User: The target is a stress-response A/B barrel domain-containing protein from bacteria, possibly one domain of a longer chain. Its sequence is: MIKHLVLFQFKEPKLKALDEAAAQLKALLGVVPSLRSMEVGVDFVKSERSMDLSLIATFDDEAGLEAYIHHPAHQEVATFIKAHALLSKACDYQF
The binder is an antibody Fv, and its starting heavy and light chains are: VH: QVQLQQSGAELVKPGASVKLSCKASGYTSKFPDTNWVRQRPEQGLEWIGWIGTISGLTQYNEKFKGKATLTTDTSSSTAYMQLSRLTSEDSAVYFCARDDYYDDTVYWGQGTLVTVSA VL: DIVMTQSPATLSVTPGDRVSLSCRASQSINYALHWYQQKSHESPRLLIKYASTLDSGIPSRFSGSGSGSDFTLSINSVEPEDVGVYYCQNPNPEGITFGAGTKLELK
Where does it sit on the target, and what holds it there?

Reply: The site is mostly helical, running from target Glu62 to His84, with His4, Ala90 and Asp92 on strands and Lys11 in a loop. It mixes greasy patches (Leu65, Ile69, Ala83) with acids (Glu62, Glu66), histidines and Lys82. Binder numbering is sequential along each chain.

In the starting model, heavy Lys30 forms a salt bridge with Glu62, heavy Phe31 packs on Leu65, Glu66 and Ile69, and heavy Ser55 hydrogen-bonds to Glu66. Heavy Tyr101 and Tyr102 reach His74 and Asp92. Light Tyr31 and Tyr50 cover the Lys82 to His84 end, while light Thr53 hydrogen-bonds to Lys11.

Every structure and ranking here is computed; no measured affinity supports any of them.

User: The first design changes two heavy-chain residues facing Glu66: Phe31 to Val in CDR-H1 and Ser55 to Met in CDR-H2. How does it fare?

Reply: The pair is predicted to be strongly deleterious, so the parent stays as it was. Phe31 gives broad aromatic packing and Ser55 hydrogen-bonds to Glu66 through both side chain and backbone. Valine is smaller and methionine cannot replace the hydroxyl, which may explain the drop. The model finds no trustworthy placement for this design, so its new contacts cannot be read, nor the blame divided.

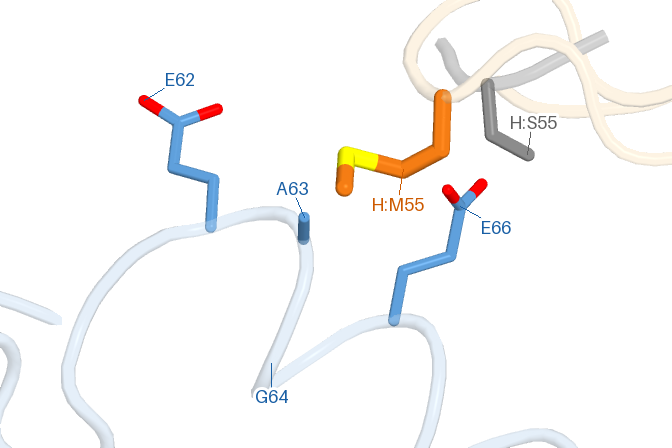
Heavy Ser55 to Met laid onto the earlier design's pose, near target Glu62, Ala63, Gly64 and Glu66; the old side chain is gray, the new one orange and the target's residues blue. These views use one predicted model apiece and draw its polar contacts as dashes; the discussion ignores those that don't recur across predictions.

User: Now the light chain: Tyr50 to Val in CDR-L2, with Pro93 to Tyr in CDR-L3. Does that change anything?

Reply: Very little: the design is predicted to be neutral, and the parent is kept. Val50 touches only Lys82, where Tyr50 also covered Thr79 and Ala83. Tyr93 adds packing on His70 and a backbone hydrogen bond to Gln75, beyond the proline's packing on Gln75. Heavy Asp33 and light Thr53 lose their hydrogen bonds to His70 and Lys11. Gains and losses may offset each other.

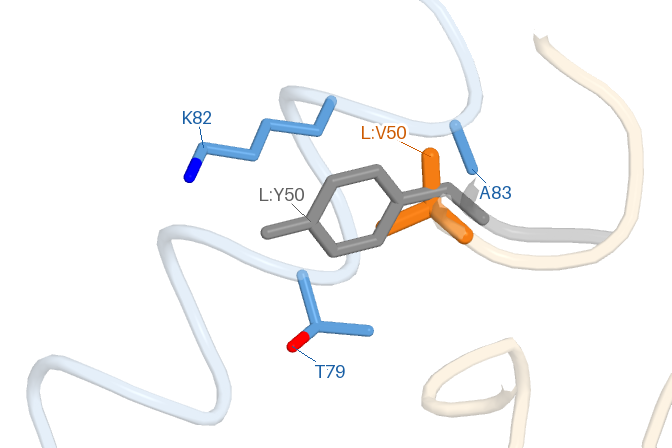
Light Tyr50 to Val, beside target Thr79, Lys82 and Ala83.

User: What about heavy Ile54 to Val in CDR-H2 together with light Glu94 to Gln in CDR-L3?

Reply: This design ranks higher, and both replacements enter the parent. Residue 54 makes only slight contact with Glu66 either way. Gln94 keeps the packing on Pro72 and adds a hydrogen bond to Gln75; a neutral amide may suit that polar neighbour better than a carboxylate. Heavy Tyr102 also gains a hydrogen bond to His4. The gain belongs to the pair, since neither replacement is tested alone.

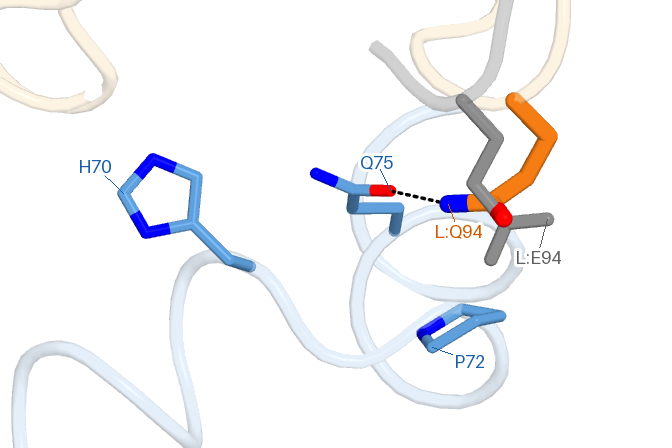
Light Glu94 to Gln, with target His70, Pro72 and Gln75.

User: Next is a broader design: heavy Asp33 to Trp, Ser55 to Tyr and Tyr101 to Trp, plus light Thr53 to Asn. Do the larger aromatics help?

Reply: Not in this combination, which is predicted to weaken binding; the parent is unchanged. Trp101 packs more widely, reaching Gln75, Ala78 and Lys82, but gives up Tyr101's hydrogen bonds to His74 and the Lys82 backbone. Trp33 still packs on His70 without Asp33's hydrogen bond, and Tyr55 packs around Glu66 without serine's. Added bulk may not repay that lost polarity. Light Asn53 keeps Lys11 and gains a hydrogen bond to the Lys82 backbone, so the four need not all be harmful.

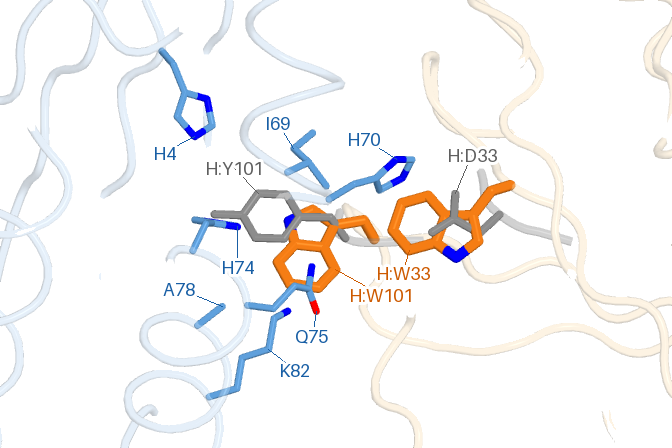
Heavy Asp33 to Trp and Tyr101 to Trp, among target His4, Ile69, His70, His74, Gln75, Ala78 and Lys82.

User: Consider heavy Tyr102 to Gly in CDR-H3 with light Tyr50 to Phe. What becomes of the two tyrosines' contacts?

Reply: The design ranks lower, and the parent stands. Tyr102 hydrogen-bonds to His4 and Asp92 and packs on Ile69 and Ala90; glycine, with no side chain, holds none of this. Phe50 keeps Thr79 and Lys82 but loses Ala83. New backbone hydrogen bonds from heavy Thr53 and Val54 to Glu66 do not make up the difference. The emptied position 102 looks the likelier cause, though the pair leaves that unproven.

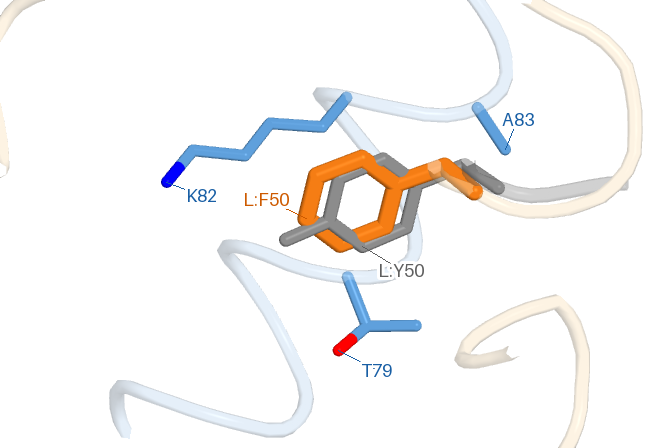
Light Tyr50 to Phe, against target Thr79, Lys82 and Ala83.

User: A single replacement now: light Ala32 to Gly in CDR-L1. Ala32 only grazes Thr79, so does it matter?

Reply: It does, and predicted affinity decreases, so alanine stays in the parent. Gly32 loses the faint touch on Thr79, but the larger change is next door: light Tyr31 leaves Ala83 and His84 and packs on Thr79 instead. That displaced aromatic contact may be the real cost, although the contacts cannot prove it.

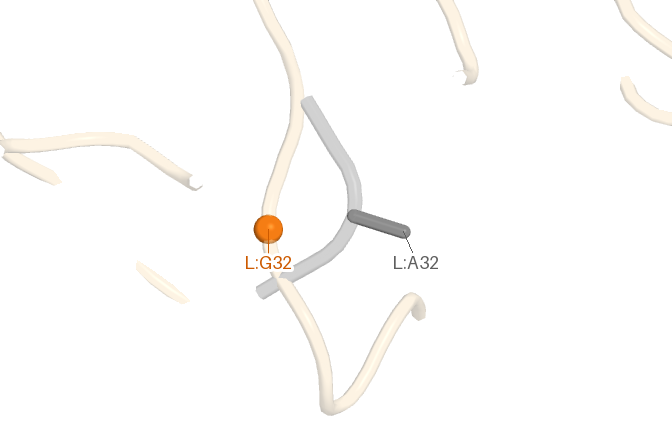
Light Ala32 to Gly, with the old binder laid onto the new pose; no target residue is close enough to be drawn.

User: Back to CDR-H2: heavy Val54 to Asp and Ser55 to Trp, both near Glu66. What is the effect?

Reply: The pair is predicted to be severely harmful, and the parent keeps Val54 and Ser55. Asp54 would bring negative charge towards the acidic Glu66, and Trp55 would put a bulky ring where a small serine hydrogen-bonds. Either could plausibly hurt. The model offers no reliable pose here, so the new contacts are unknown and the two effects stay tangled.

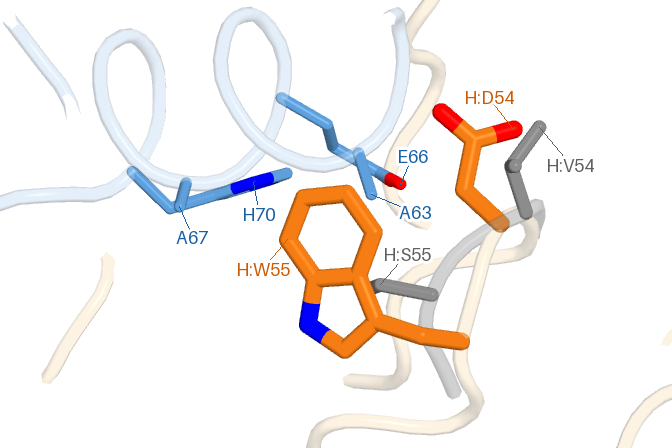
Heavy Val54 to Asp and Ser55 to Trp laid onto the earlier design's pose, near target Ala63, Glu66, Ala67 and His70.

User: How about heavy Ser29 to Gly in CDR-H1 with light Pro93 to Leu in CDR-L3?

Reply: This one is predicted to be beneficial, and the parent takes on both. Heavy residue 29 has no steady target contact before or after. Leu93 keeps proline's packing on Gln75 and adds a backbone hydrogen bond to it, the more visible source of any gain. Still, the pair was ranked as a unit.

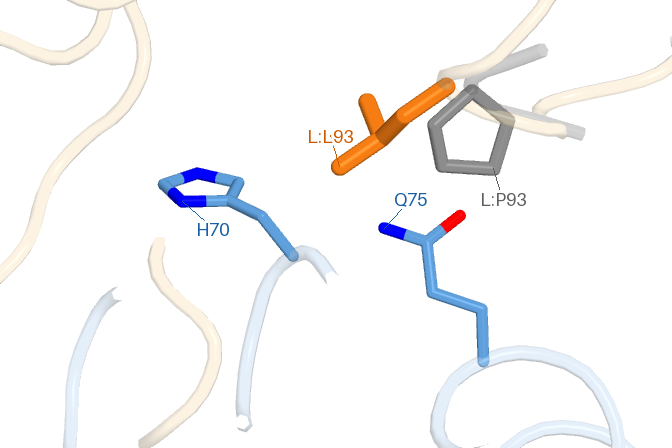
Light Pro93 to Leu, beside target His70 and Gln75.

User: Then heavy Gly52 to Ser in CDR-H2, with Asp103 to Glu in CDR-H3. Does a side chain at 52 find a partner?

Reply: Yes, and the design ranks higher, so both replacements are carried forward. Gly52 merely grazed Glu66, whereas Ser52 hydrogen-bonds to it, a sensible match between a hydroxyl and an acid. Residue 103 keeps the same charge and touches nothing steadily in either form. Heavy Tyr101 and Tyr102 also gain packing on Ala78 and Ile69, so the credit cannot be pinned on Ser52.

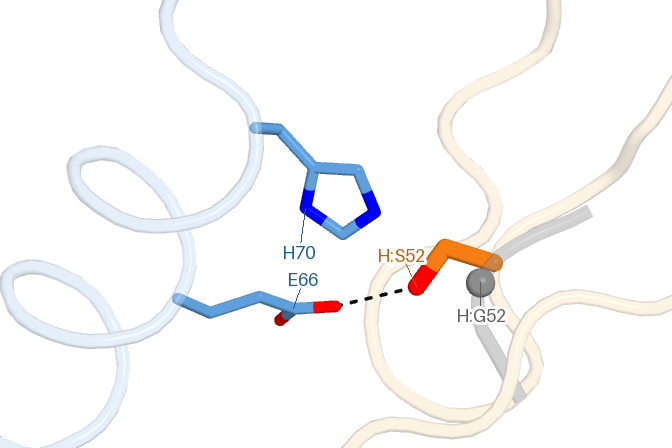
Heavy Gly52 to Ser, near target Glu66 and His70.

User: Suppose light Gln94 goes back to Glu, alongside heavy Thr53 to Pro. Is the acid tolerated now?

Reply: Together they are predicted to be highly deleterious, and the parent keeps Gln94 and Thr53. Glu94 only brushes Pro72 and Gln75, where glutamine packed firmly on Pro72. Heavy residue 53 has no steady contact in either form. Tyr101 loses Ala78 and Tyr102 loses its hydrogen bond to His4. These losses seem modest for so large a fall, so the contacts explain it only in part.

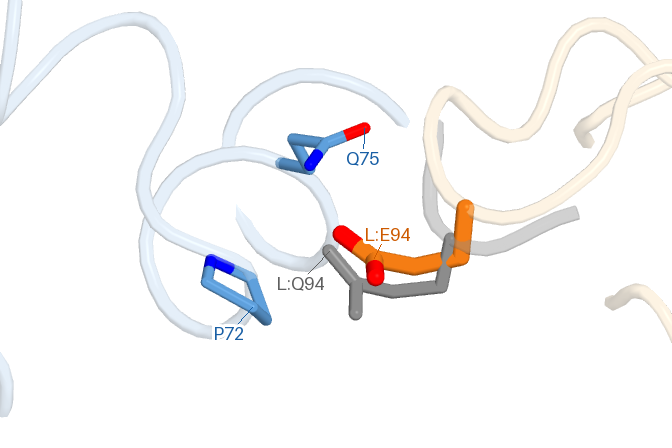
Light Gln94 to Glu, with target Pro72 and Gln75.

User: Light Thr53 to Asn in CDR-L2 was part of the four-residue design. What does it do alone?

Reply: Alone it is predicted to strengthen binding, and Asn53 joins the parent. It keeps threonine's hydrogen bond to Lys11 and adds one from its side chain to the Lys82 backbone. The larger, polar amide probably serves both partners. The gain comes even though heavy Asp104 loses a salt bridge with Lys82 in this model.

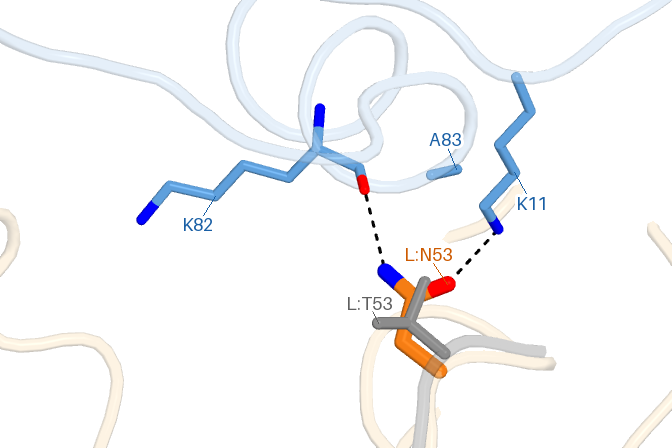
Light Thr53 to Asn, among target Lys11, Lys82 and Ala83.

User: The next design has four replacements: heavy Pro32 to Ala and Ser55 to Ala, light Ala32 to Gly and Gly95 to Leu. Where does it land?

Reply: It ranks above the parent, and all four are adopted. Ala55 loses the serine side chain's hydrogen bond to Glu66 but makes one through its backbone, while heavy Lys30, Phe31 and Ser52 gain packing on Glu62 or Glu66. Heavy 32 and light 95 touch nothing steadily, before or after. Light Gly32, harmful alone in an earlier parent, is at least tolerated in this company. The contacts do not show which replacement helps.

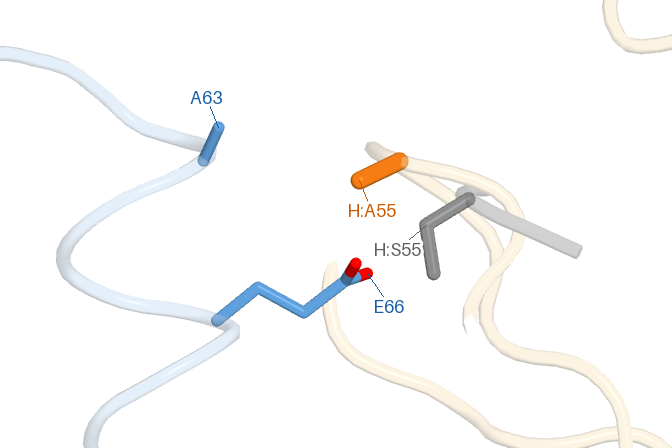
Heavy Ser55 to Ala, near target Ala63 and Glu66.

User: Heavy Tyr102 to Leu, alone, swaps an aromatic for a greasy side chain. Is that enough at this spot?

Reply: No: predicted affinity decreases, and Tyr102 remains in the parent. Leu102 only grazes Ile69, losing the hydrogen bonds to His4 and Asp92 and the packing on Ala90 and Asp92. Neighbouring Tyr101 also lets go of His74. Leucine is hydrophobic but has no hydroxyl for these polar partners, a likely reason for the loss.

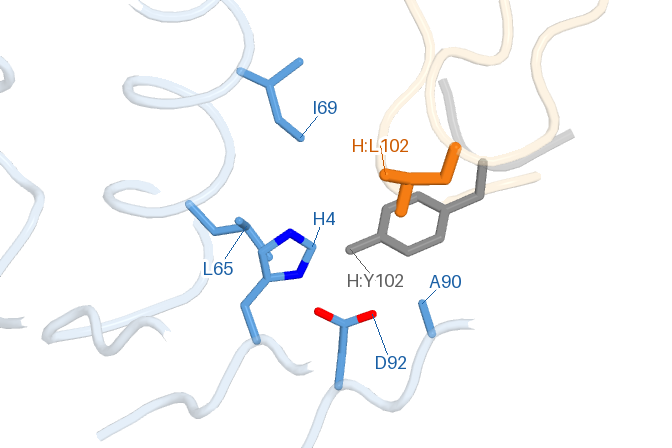
Heavy Tyr102 to Leu, among target His4, Leu65, Ile69, Ala90 and Asp92.

User: What if heavy Ser52 returns to Gly while Leu57, also in CDR-H2, becomes Arg?

Reply: The design is predicted to be neutral, so the parent is kept. Gly52 gives up the hydrogen bond to Glu66, and heavy Asp33 now sits near that acid with like charge. Arg57 holds leucine's packing on His70, extends it to Ala67 and adds a hydrogen bond to His70. These changes may roughly cancel.

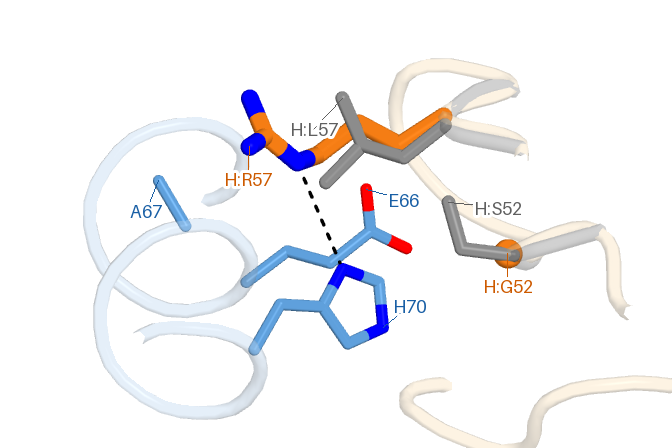
Heavy Ser52 to Gly and Leu57 to Arg, with target Glu66, Ala67 and His70.

User: And Leu57 to Arg by itself, with Ser52 left in place?

Reply: It is predicted to be harmless but no improvement, and Leu57 stays. Arg57 makes the same added contacts with Ala67 and His70, yet the ranking barely moves. Extra contacts evidently need not bring a predicted gain. Since the design with Gly52 also ranks level, Ser52's hydrogen bond may matter less than it appears.

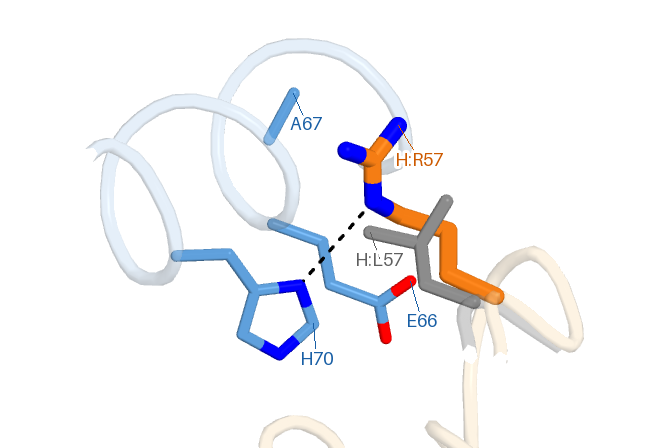
Heavy Leu57 to Arg alone, near target Glu66, Ala67 and His70.

User: Which design stands best overall?

Reply: The best is the one that brought in heavy Ala32 and Ala55 with light Gly32 and Leu95. It also carries heavy Gly29, Ser52, Val54 and Glu103, and light Asn53, Leu93 and Gln94. It is predicted to be far better than the start, with a confidently modelled interface. Its heavy and light chains are: VH: QVQLQQSGAELVKPGASVKLSCKASGYTGKFADTNWVRQRPEQGLEWIGWISTVAGLTQYNEKFKGKATLTTDTSSSTAYMQLSRLTSEDSAVYFCARDDYYEDTVYWGQGTLVTVSA VL: DIVMTQSPATLSVTPGDRVSLSCRASQSINYGLHWYQQKSHESPRLLIKYASNLDSGIPSRFSGSGSGSDFTLSINSVEPEDVGVYYCQNPNLQLITFGAGTKLELK

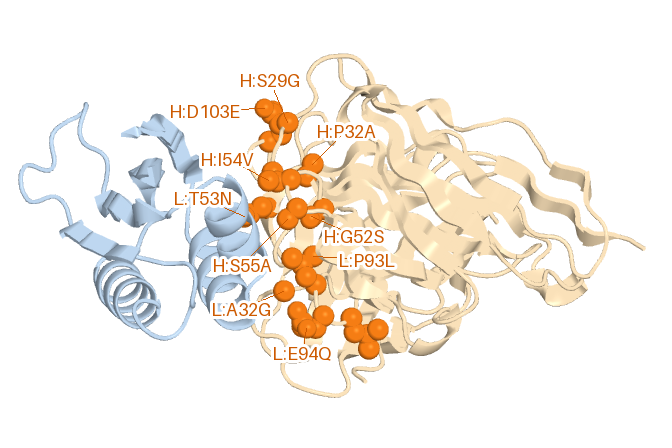
The whole final complex, with the target pale blue, the binder pale orange and the side chains that differ from the start shown as orange spheres.

User: So what does this target want from a binder?

Reply: The predictions favor a tyrosine at heavy 102, able to pack on Ala90 and hydrogen-bond to His4 and Asp92; glycine and leucine both rank lower there. They also favor asparagine at light 53, a polar side chain that reaches Lys11 and the Lys82 backbone.

Other lessons are less certain because replacements came together. Around Glu62 and Glu66, the best model uses heavy Lys30 for charge, Phe31 for packing, and small residues at 52, 54 and 55. Bulky side chains at 55, or an acid at 54, appear only in designs that rank lower. At light 94, glutamine looks preferable to glutamate, and leucine at light 93 accompanies a gain. Heavy Tyr101 is best left alone, as its one replacement, by tryptophan, came in a weaker design.

Heavy 57 accepts leucine or arginine equally. Light 32 depends on its surroundings, so glycine there deserves a fresh check in each new parent. Above all, avoid trading well-matched hydrogen bonds for sheer bulk, and avoid placing negative charge beside Glu66.